Q: What is the target, and where is its site?

A: It is a DinB-like domain-containing protein from Propionibacteriales. The site spans helices and loops bearing aromatic and charged side chains. Structures and binding effects here come from computation, not measurement.

Q: The target sequence is: MQAAWAETVASTPPSLLDAHVEDEWSLVETLRHLVLATDAWLRGGVLGVEQPFHELGLIFTGAGEMGFDMSIFRTDTPGFEEVVAVRAERQAMVTELLATATPELLAEERRNPWGGDDWKPTVGDCVRVILEEEWAHLRYVRRDLALLGEKSVAGS

The starting 67-residue minibinder, our first lead, is: MSRLAARFSDEELFERRFRYVVDRFGGLDPETEEEFREEFREVRERRSSWTDLFLVAAAFLARARRR

In silico complex, binder last:
Amino acid sequence: MQAAWAETVASTPPSLLDAHVEDEWSLVETLRHLVLATDAWLRGGVLGVEQPFHELGLIFTGAGEMGFDMSIFRTDTPGFEEVVAVRAERQAMVTELLATATPELLAEERRNPWGGDDWKPTVGDCVRVILEEEWAHLRYVRRDLALLGEKSVAGS
Amino acid sequence: MSRLAARFSDEELFERRFRYVVDRFGGLDPETEEEFREEFREVRERRSSWTDLFLVAAAFLARARRR
């Protein structure tokens, strides 16, 4: 997964880093969302950090109406390099967890990072969601970049 | 078959992720499930995110249990 993301990022022309297909997230916004997702499930879920979210995270606009504190996040447009640096730190934490986790650790229960008592994820559940997020957003980004690349080639 | 062209529409991807989330909470009766589906569509009609759906589910269930 990390190698495939690295390939996709490295192959993206700078002019497309903030480009959109329709109203979907750009590549950089997607990376910010992956920072948010890893913070929720790794730092909030697995590690139990009370306020786990980095200010470079991104979540859908309506989250505030659901009780999420949107003031955590920056309101400017962060630079590509600073987003990549924070994401790399989170990816390293996930890699370390995967390299050292035992079946006993993966079975341990944690609190739902979004609160409530209706579901208590295990460490393994948290890791699964992180990996599913990585895969899903890679699919969306590759689809969008292919569409944008077709227009970029025609425009150059 | 092509993943981009034929595998799933965005609607089919939404339904698959929606089912995954509902199953994590142990399932919902059909009427409650439909209410949750409608609420999520009001807030987010674009591509689903696992993390986004779990937030919406937590908020929905908190309101459903309010008495």
């Amino acid at each position: 997964m990390q190698a495939a993301w690295a390939e996709t990022v490295a192959s993206t022309p700078p002019s497309l880093l903030d480009a959109h297909v329709e109203d979907e997230w750009s590549l950089v916004e997607t990376l910010r969302h992956l920072v948010l997702a890893t913070d929720a499930w790794l730092r909030g879920g697995v590690l139990g950090v009370e306020q786990p979210f980095h200010e470079l995270g991104l979540i859908f606009t309506g989250a505030g109406e659901m009780g999420f504190d949107m003031s955590i996040f920056r309101t400017d447009t962060p630079g590509f390099e600073e987003v990549v640096a924070v994401r790399a730190e989170r990816q390293a934490m996930v890699t370390e967890l995967l390299a050292t986790a035992t079946p006993e650790l993966l079975a341990e229960e944690r609190r739902n990072p979004w609160g409530g008592d209706d579901w208590k994820p295990t460490v393994g559940d948290c890791v699964r969601v992180i990996l599913e997020e990585e895969w899903a957003h890679l699919r969306y980004v590759r689809r969008d970049l292919a569409l944008l690349g077709e227009k970029s080639v025609a425009g150059s | 078959m092509s993943r981009l062209a034929a595998r799933f529409s965005d609607e089919e991807l939404f339904e698959r992720r929606f089912r995954y989330v509902v199953d994590r909470f142990g399932g919902l009766d059909p009427e409650t499930e439909e209410e949750f589906r409608e609420e999520f569509r009001e807030v987010r009609e674009r591509r689903s995110s696992w993390t986004d759906l779990f937030l919406v589910a937590a908020a929905f269930l908190a309101r459903a249990r309010r008495r």

In the first trial, does R24L/R47M give the target a stronger partner?

A: No, a far weaker one is predicted, with no reliable pose. In the lead, binder Arg24 rests on target Trp119, while binder Arg47 forms salt bridges with target Glu24 and Asp144. Methionine cannot pair with those acids, though either change could be responsible.

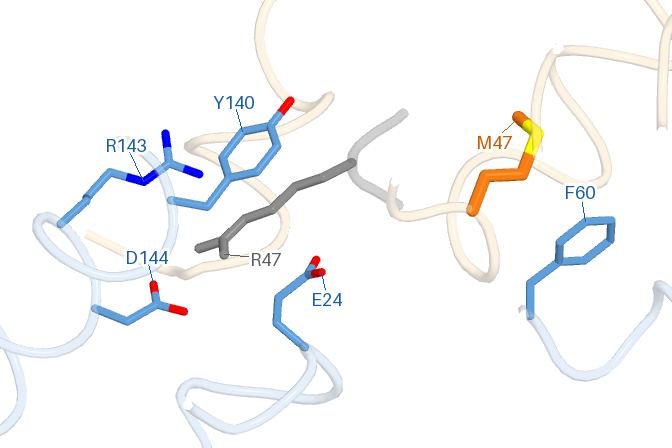
R47M overlaid on the earlier pose near target Glu24, Tyr140 and Asp144, with the old side chain gray, the new orange and target residues blue. Dashes in these pictures mark polar contacts in a single prediction; some don't hold up in repeat predictions, and the text doesn't count them.

Q: Does D10E/R24Y retain less affinity than the current lead?

A: Yes, much less is predicted, and its placement is uncertain. Asp10, in binder helix 1, pairs with target Arg143. Glutamate keeps the charge but reaches farther, while tyrosine removes the positive charge beside target Trp119. Their effects cannot be separated.

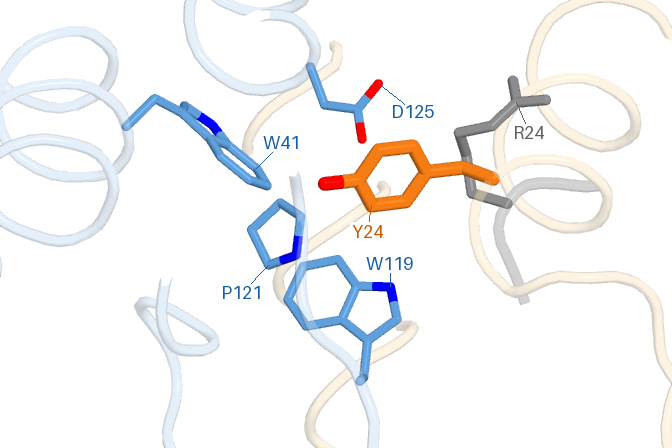
R24Y near target Trp41, Trp119 and Asp125.

Q: What is the net effect of R44W/R46H?

A: A predicted loss, without a dependable pose. In the binder's loop, Arg44 only grazes target Trp25 and Phe60, while Arg46 pairs with target Asp23. Mostly neutral histidine would probably weaken that pairing, and tryptophan may be hard to accommodate.

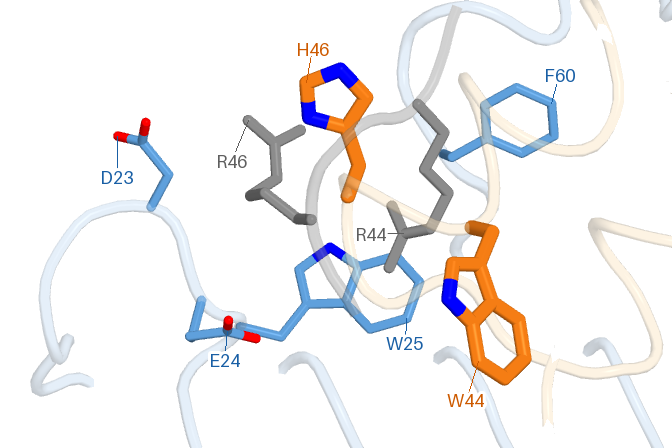
R44W/R46H near target Asp23, Glu24, Trp25 and Phe60.

Q: Is R17W/Y20M worse at binding than the current lead?

A: Yes, far worse in the prediction, which finds no convincing pose. On binder helix 1, Arg17 hydrogen-bonds to target Tyr140 and Tyr20 lies against target Arg128. Greasier replacements may suit this polar surface poorly.

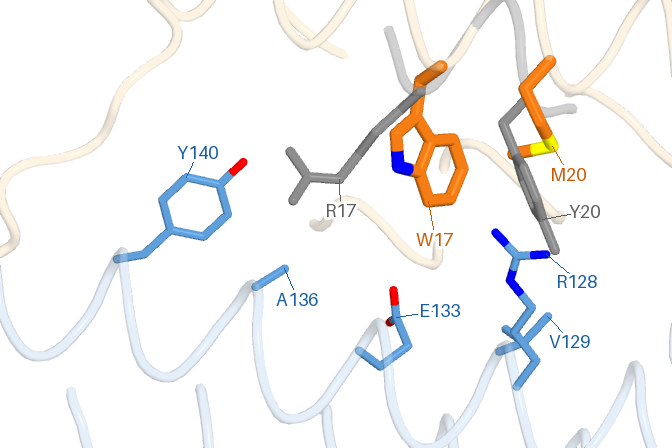
R17W/Y20M overlaid on the earlier pose near target Arg128, Glu133 and Tyr140.

Q: True or false: R24W/V56T strengthens binding.

A: False; predicted binding falls sharply and the pose is unresolved. Threonine puts a hydroxyl where binder Val56 meets nonpolar target Met66. Replacing binder Arg24 again accompanies a loss, hinting that arginine suits the face of target Trp119, but it never changes alone.

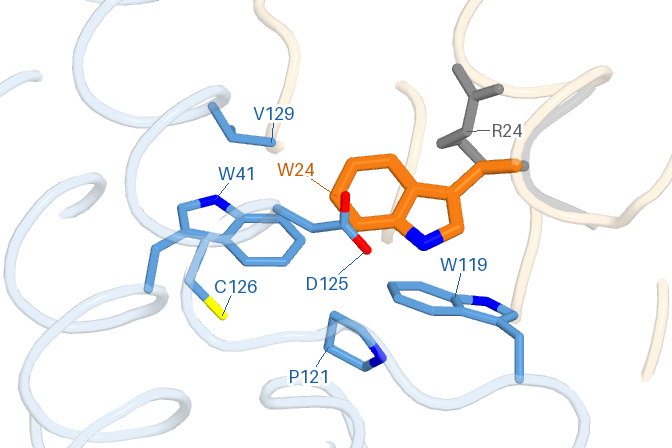
R24W near target Trp41, Trp119 and Asp125.

Q: Where does R17Y land relative to the current lead?

A: Below it in predicted binding, with no trustworthy pose. This isolates binder Arg17, the partner of target Tyr140. A flexible, positive hydrogen-bond donor probably fits better than a rigid ring so near target Glu132 and Glu133.

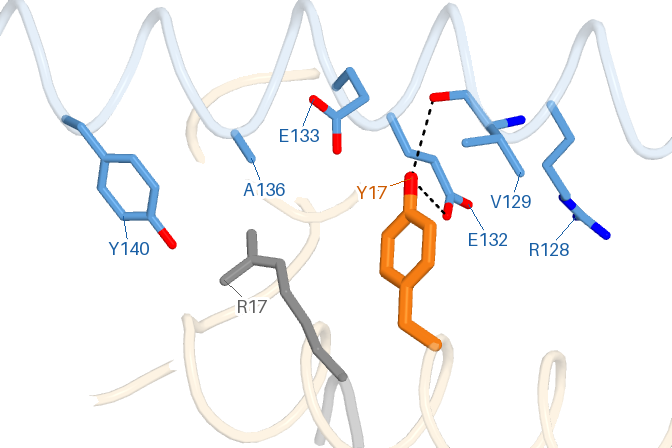
R17Y near target Glu132, Glu133 and Tyr140.

Q: Does A6Q/D52E give the target a stronger partner?

A: Yes, a stronger one is predicted, and it becomes the current lead. In binder helix 3, Asp52 touches only target Phe60. The longer Glu52 also reaches target His33 and Ile59 and hydrogen-bonds to Phe60's backbone. Binder Glu45 gains contacts with target Phe60 and Thr61. Binder position 6 has no lasting contact either way, so Glu52 is the likelier, though unproven, contributor.

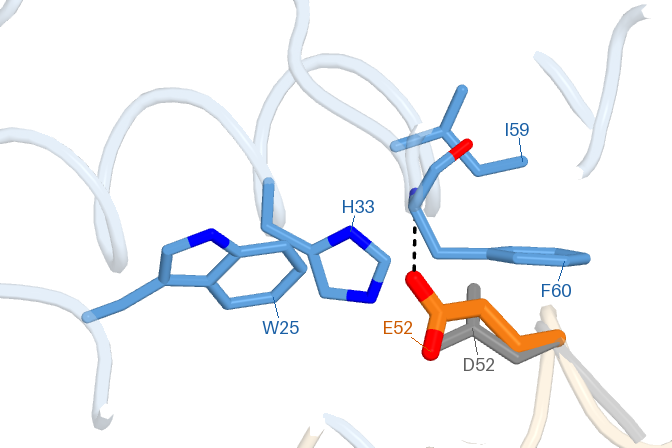
D52E near target His33, Ile59 and Phe60.

Q: Does E45R/L55E retain less affinity than the current lead?

A: Yes, far less is expected, and no pose is secure. Reversing binder Glu45's charge threatens its hydrogen bonds to target Thr61. Replacing binder Leu55 puts an acid against target Phe60, Ala63 and Trp114, where shedding water is probably costly.

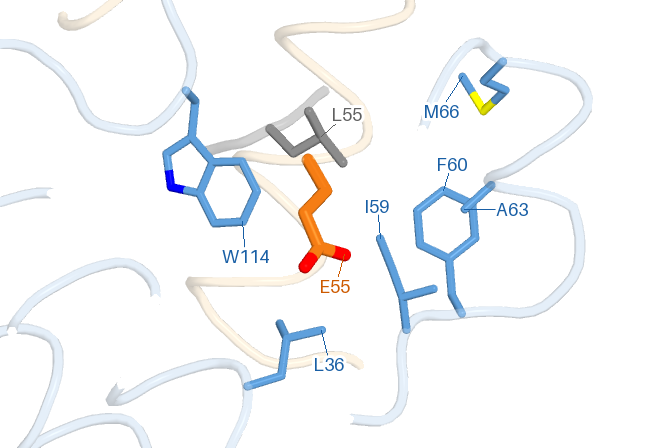
L55E near target Phe60, Ala63 and Trp114.

Q: What is the net effect of T51I/F54K?

A: A large computed loss, with uncertain docking. In binder helix 3, Thr51 hydrogen-bonds to target Trp41, and Phe54 nestles against target Trp41, Trp119 and Val129. Isoleucine lacks the hydroxyl, and lysine brings charge into a nonpolar patch; either could hurt.

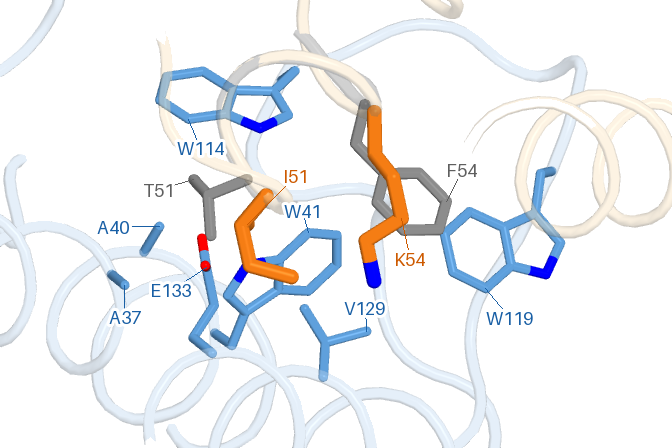
T51I/F54K overlaid on the earlier pose near target Trp41, Trp119 and Glu133.

Q: Is W50F/A64L worse at binding than the current lead?

A: No, it is predicted to be better and is carried forward. Binder Phe50 keeps tryptophan's contacts with target Glu132 and Glu133 and adds Val129, so the smaller ring may sit more snugly. Binder Arg17 switches from target Tyr140 to Glu132's backbone. Binder position 64 makes no steady contact before or after, but leucine could contribute indirectly.

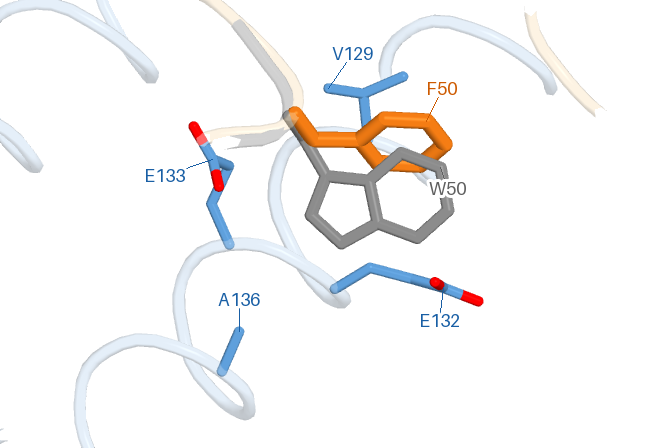
W50F near target Val129, Glu132 and Glu133.

Q: True or false: Q6E/L55F strengthens binding.

A: False; predicted binding is essentially unchanged, so the lead stays. Binder Phe55 keeps leucine's contacts and adds target Ile59, Met66 and Phe68, while binder Glu6 now touches target Trp135. The wider contact brings no evident benefit.

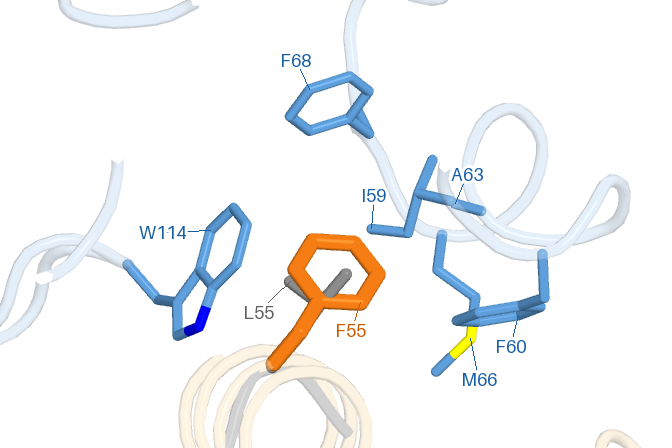
L55F near target Phe60, Met66, Phe68 and Trp114.

Q: Where does V43D/S49E land relative to the current lead?

A: Far below it in the prediction, without a credible pose. Val43, in binder helix 2, leans on target Phe60, and binder Ser49 hydrogen-bonds to target His33 and Glu133. The changes would plausibly press one acid against an aromatic ring and another against a like charge.

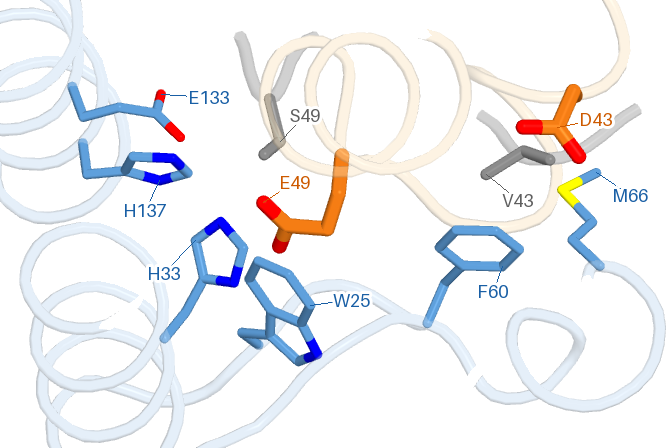
V43D/S49E overlaid on the earlier pose near target His33, Phe60 and Glu133.

Q: Does L55Q give the target a stronger partner?

A: Yes, a stronger one is predicted, making it the current lead. Binder Gln55 keeps target Phe60 and Trp114 and trades Ala63 for Phe68. Binder Arg17 returns to target Tyr140, while binder Ser49 loses its bond to target His33. A neutral amide may fit among these rings without glutamate's charge penalty, though the contacts do not clearly explain its advantage over leucine.

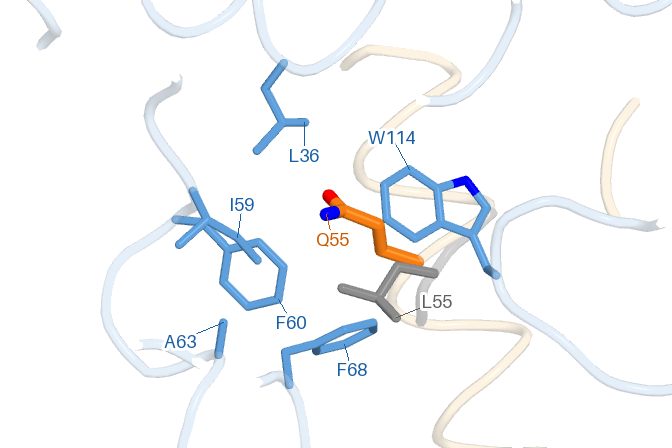
L55Q near target Phe60, Phe68 and Trp114.

Q: Does V43Y/R47H retain less affinity than the current lead?

A: Yes, much less is predicted, and the binder shifts. Binder Tyr43 extends beyond target Phe60 to Gly62 and Met66. Binder His47 touches only target Trp25, giving up arginine's salt bridges to target Glu24 and Asp144. Lost charge pairing, added bulk or both may be responsible.

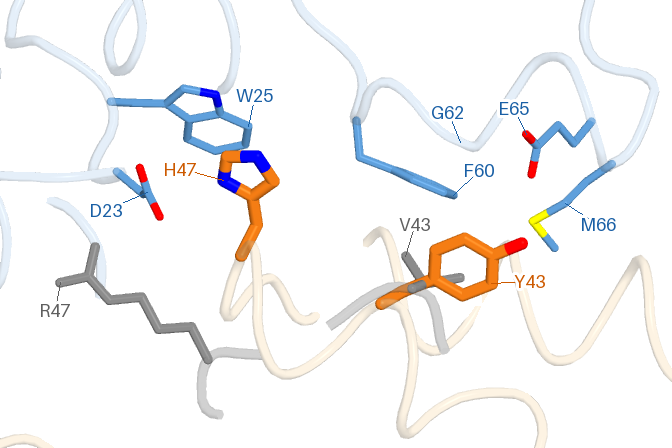
V43Y/R47H, with the old binder overlaid on the new pose, near target Trp25, Phe60 and Met66.

Q: What is the net effect of V43M/S48M?

A: A large predicted loss. Binder Met43 adds target Met66 to its Phe60 contact, and binder Met48 keeps serine's backbone hydrogen bond to target Tyr140. However, binder Leu13, Arg17 and Arg46 lose their contacts with target Arg139, Tyr140 and Glu22, respectively. The larger side chains may disturb the fit at a distance.

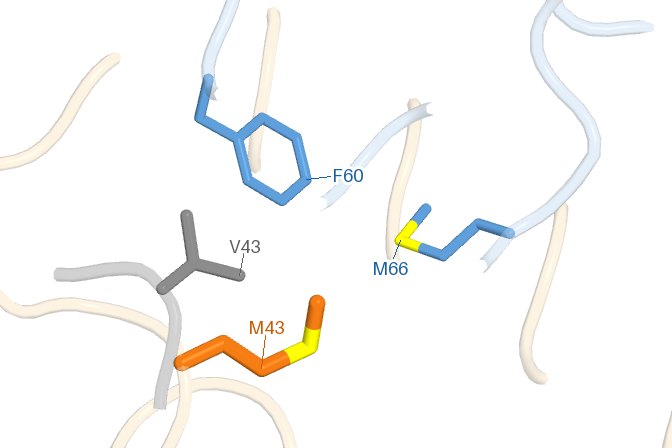
V43M near target Phe60 and Met66.

Q: Is S48G worse at binding than the current lead?

A: Yes, it is predicted to be far worse. The binder loop's backbone hydrogen bond to target Tyr140 disappears, the pose moves, and binder Leu13 and Arg17 lose their partners. Glycine could still make that bond, so its flexibility may be unsettling the loop.

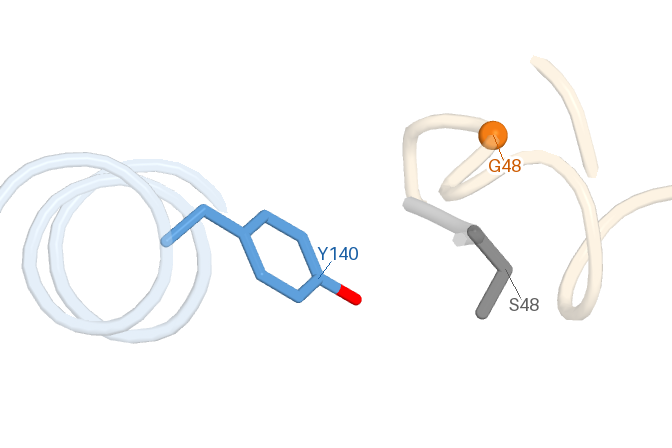
S48G near target Tyr140.

Q: True or false: R47H/Q55W strengthens binding.

A: False; modelled binding is much weaker. Binder Trp55 keeps glutamine's contacts and adds target Ile59 and Gly67, but binder His47 merely brushes its neighbors, without arginine's salt bridges. Every variant replacing Arg47 fares badly, which implicates it, although none isolates it.

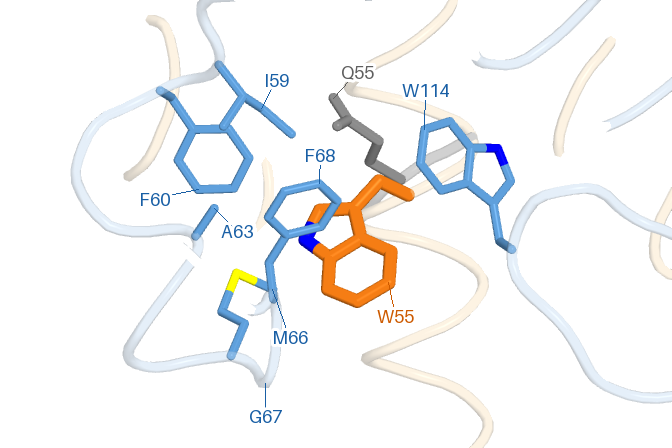
Q55W near target Phe60, Phe68 and Trp114.

Q: Which design is best overall?

A: The one carrying A6Q/W50F/D52E/L55Q/A64L, predicted to bind far better than the start, with a confidently modelled interface.

Its sequence is: MSRLAQRFSDEELFERRFRYVVDRFGGLDPETEEEFREEFREVRERRSSFTELFQVAAAFLARLRRR

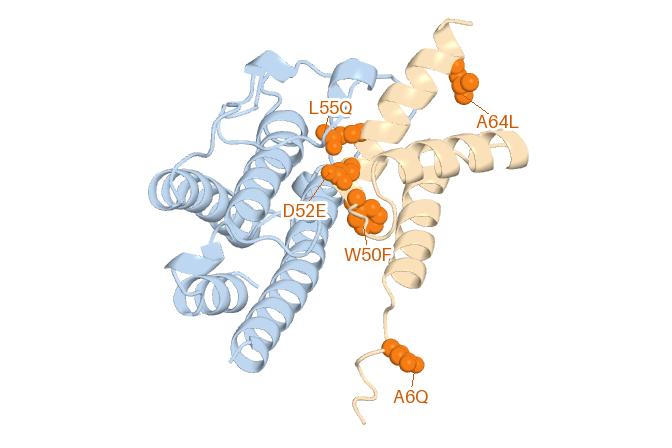
The final complex, with the target pale blue, the binder pale orange and the changed side chains as orange spheres.

Q: What does this target want from a binder?

A: The predictions favor a helix 3 that fits closely against the target's aromatic residues: Thr51 bonding to target Trp41 and Glu133, Phe54 against target Trp41 and Trp119, and neutral Gln55 among target Phe60, Phe68 and Trp114. Phenylalanine at binder position 50 and glutamate at 52 also look favorable, though each arrives with another change.

Around that core, they favor complementary charges, with binder Arg47 facing target Glu24 and Asp144, and binder Asp10 facing target Arg139 and Arg143. They also favor keeping the binder's Arg17 and Ser48 by target Tyr140, Arg24 on target Trp119, and compact Val43 on target Phe60.

Single changes argue against tyrosine at binder position 17 and glycine at 48. Paired changes argue more tentatively against removing Arg24 or Arg47, enlarging Val43, or adding charge at 43, 49, 54 or 55. Extra contacts alone do not ensure better predicted binding.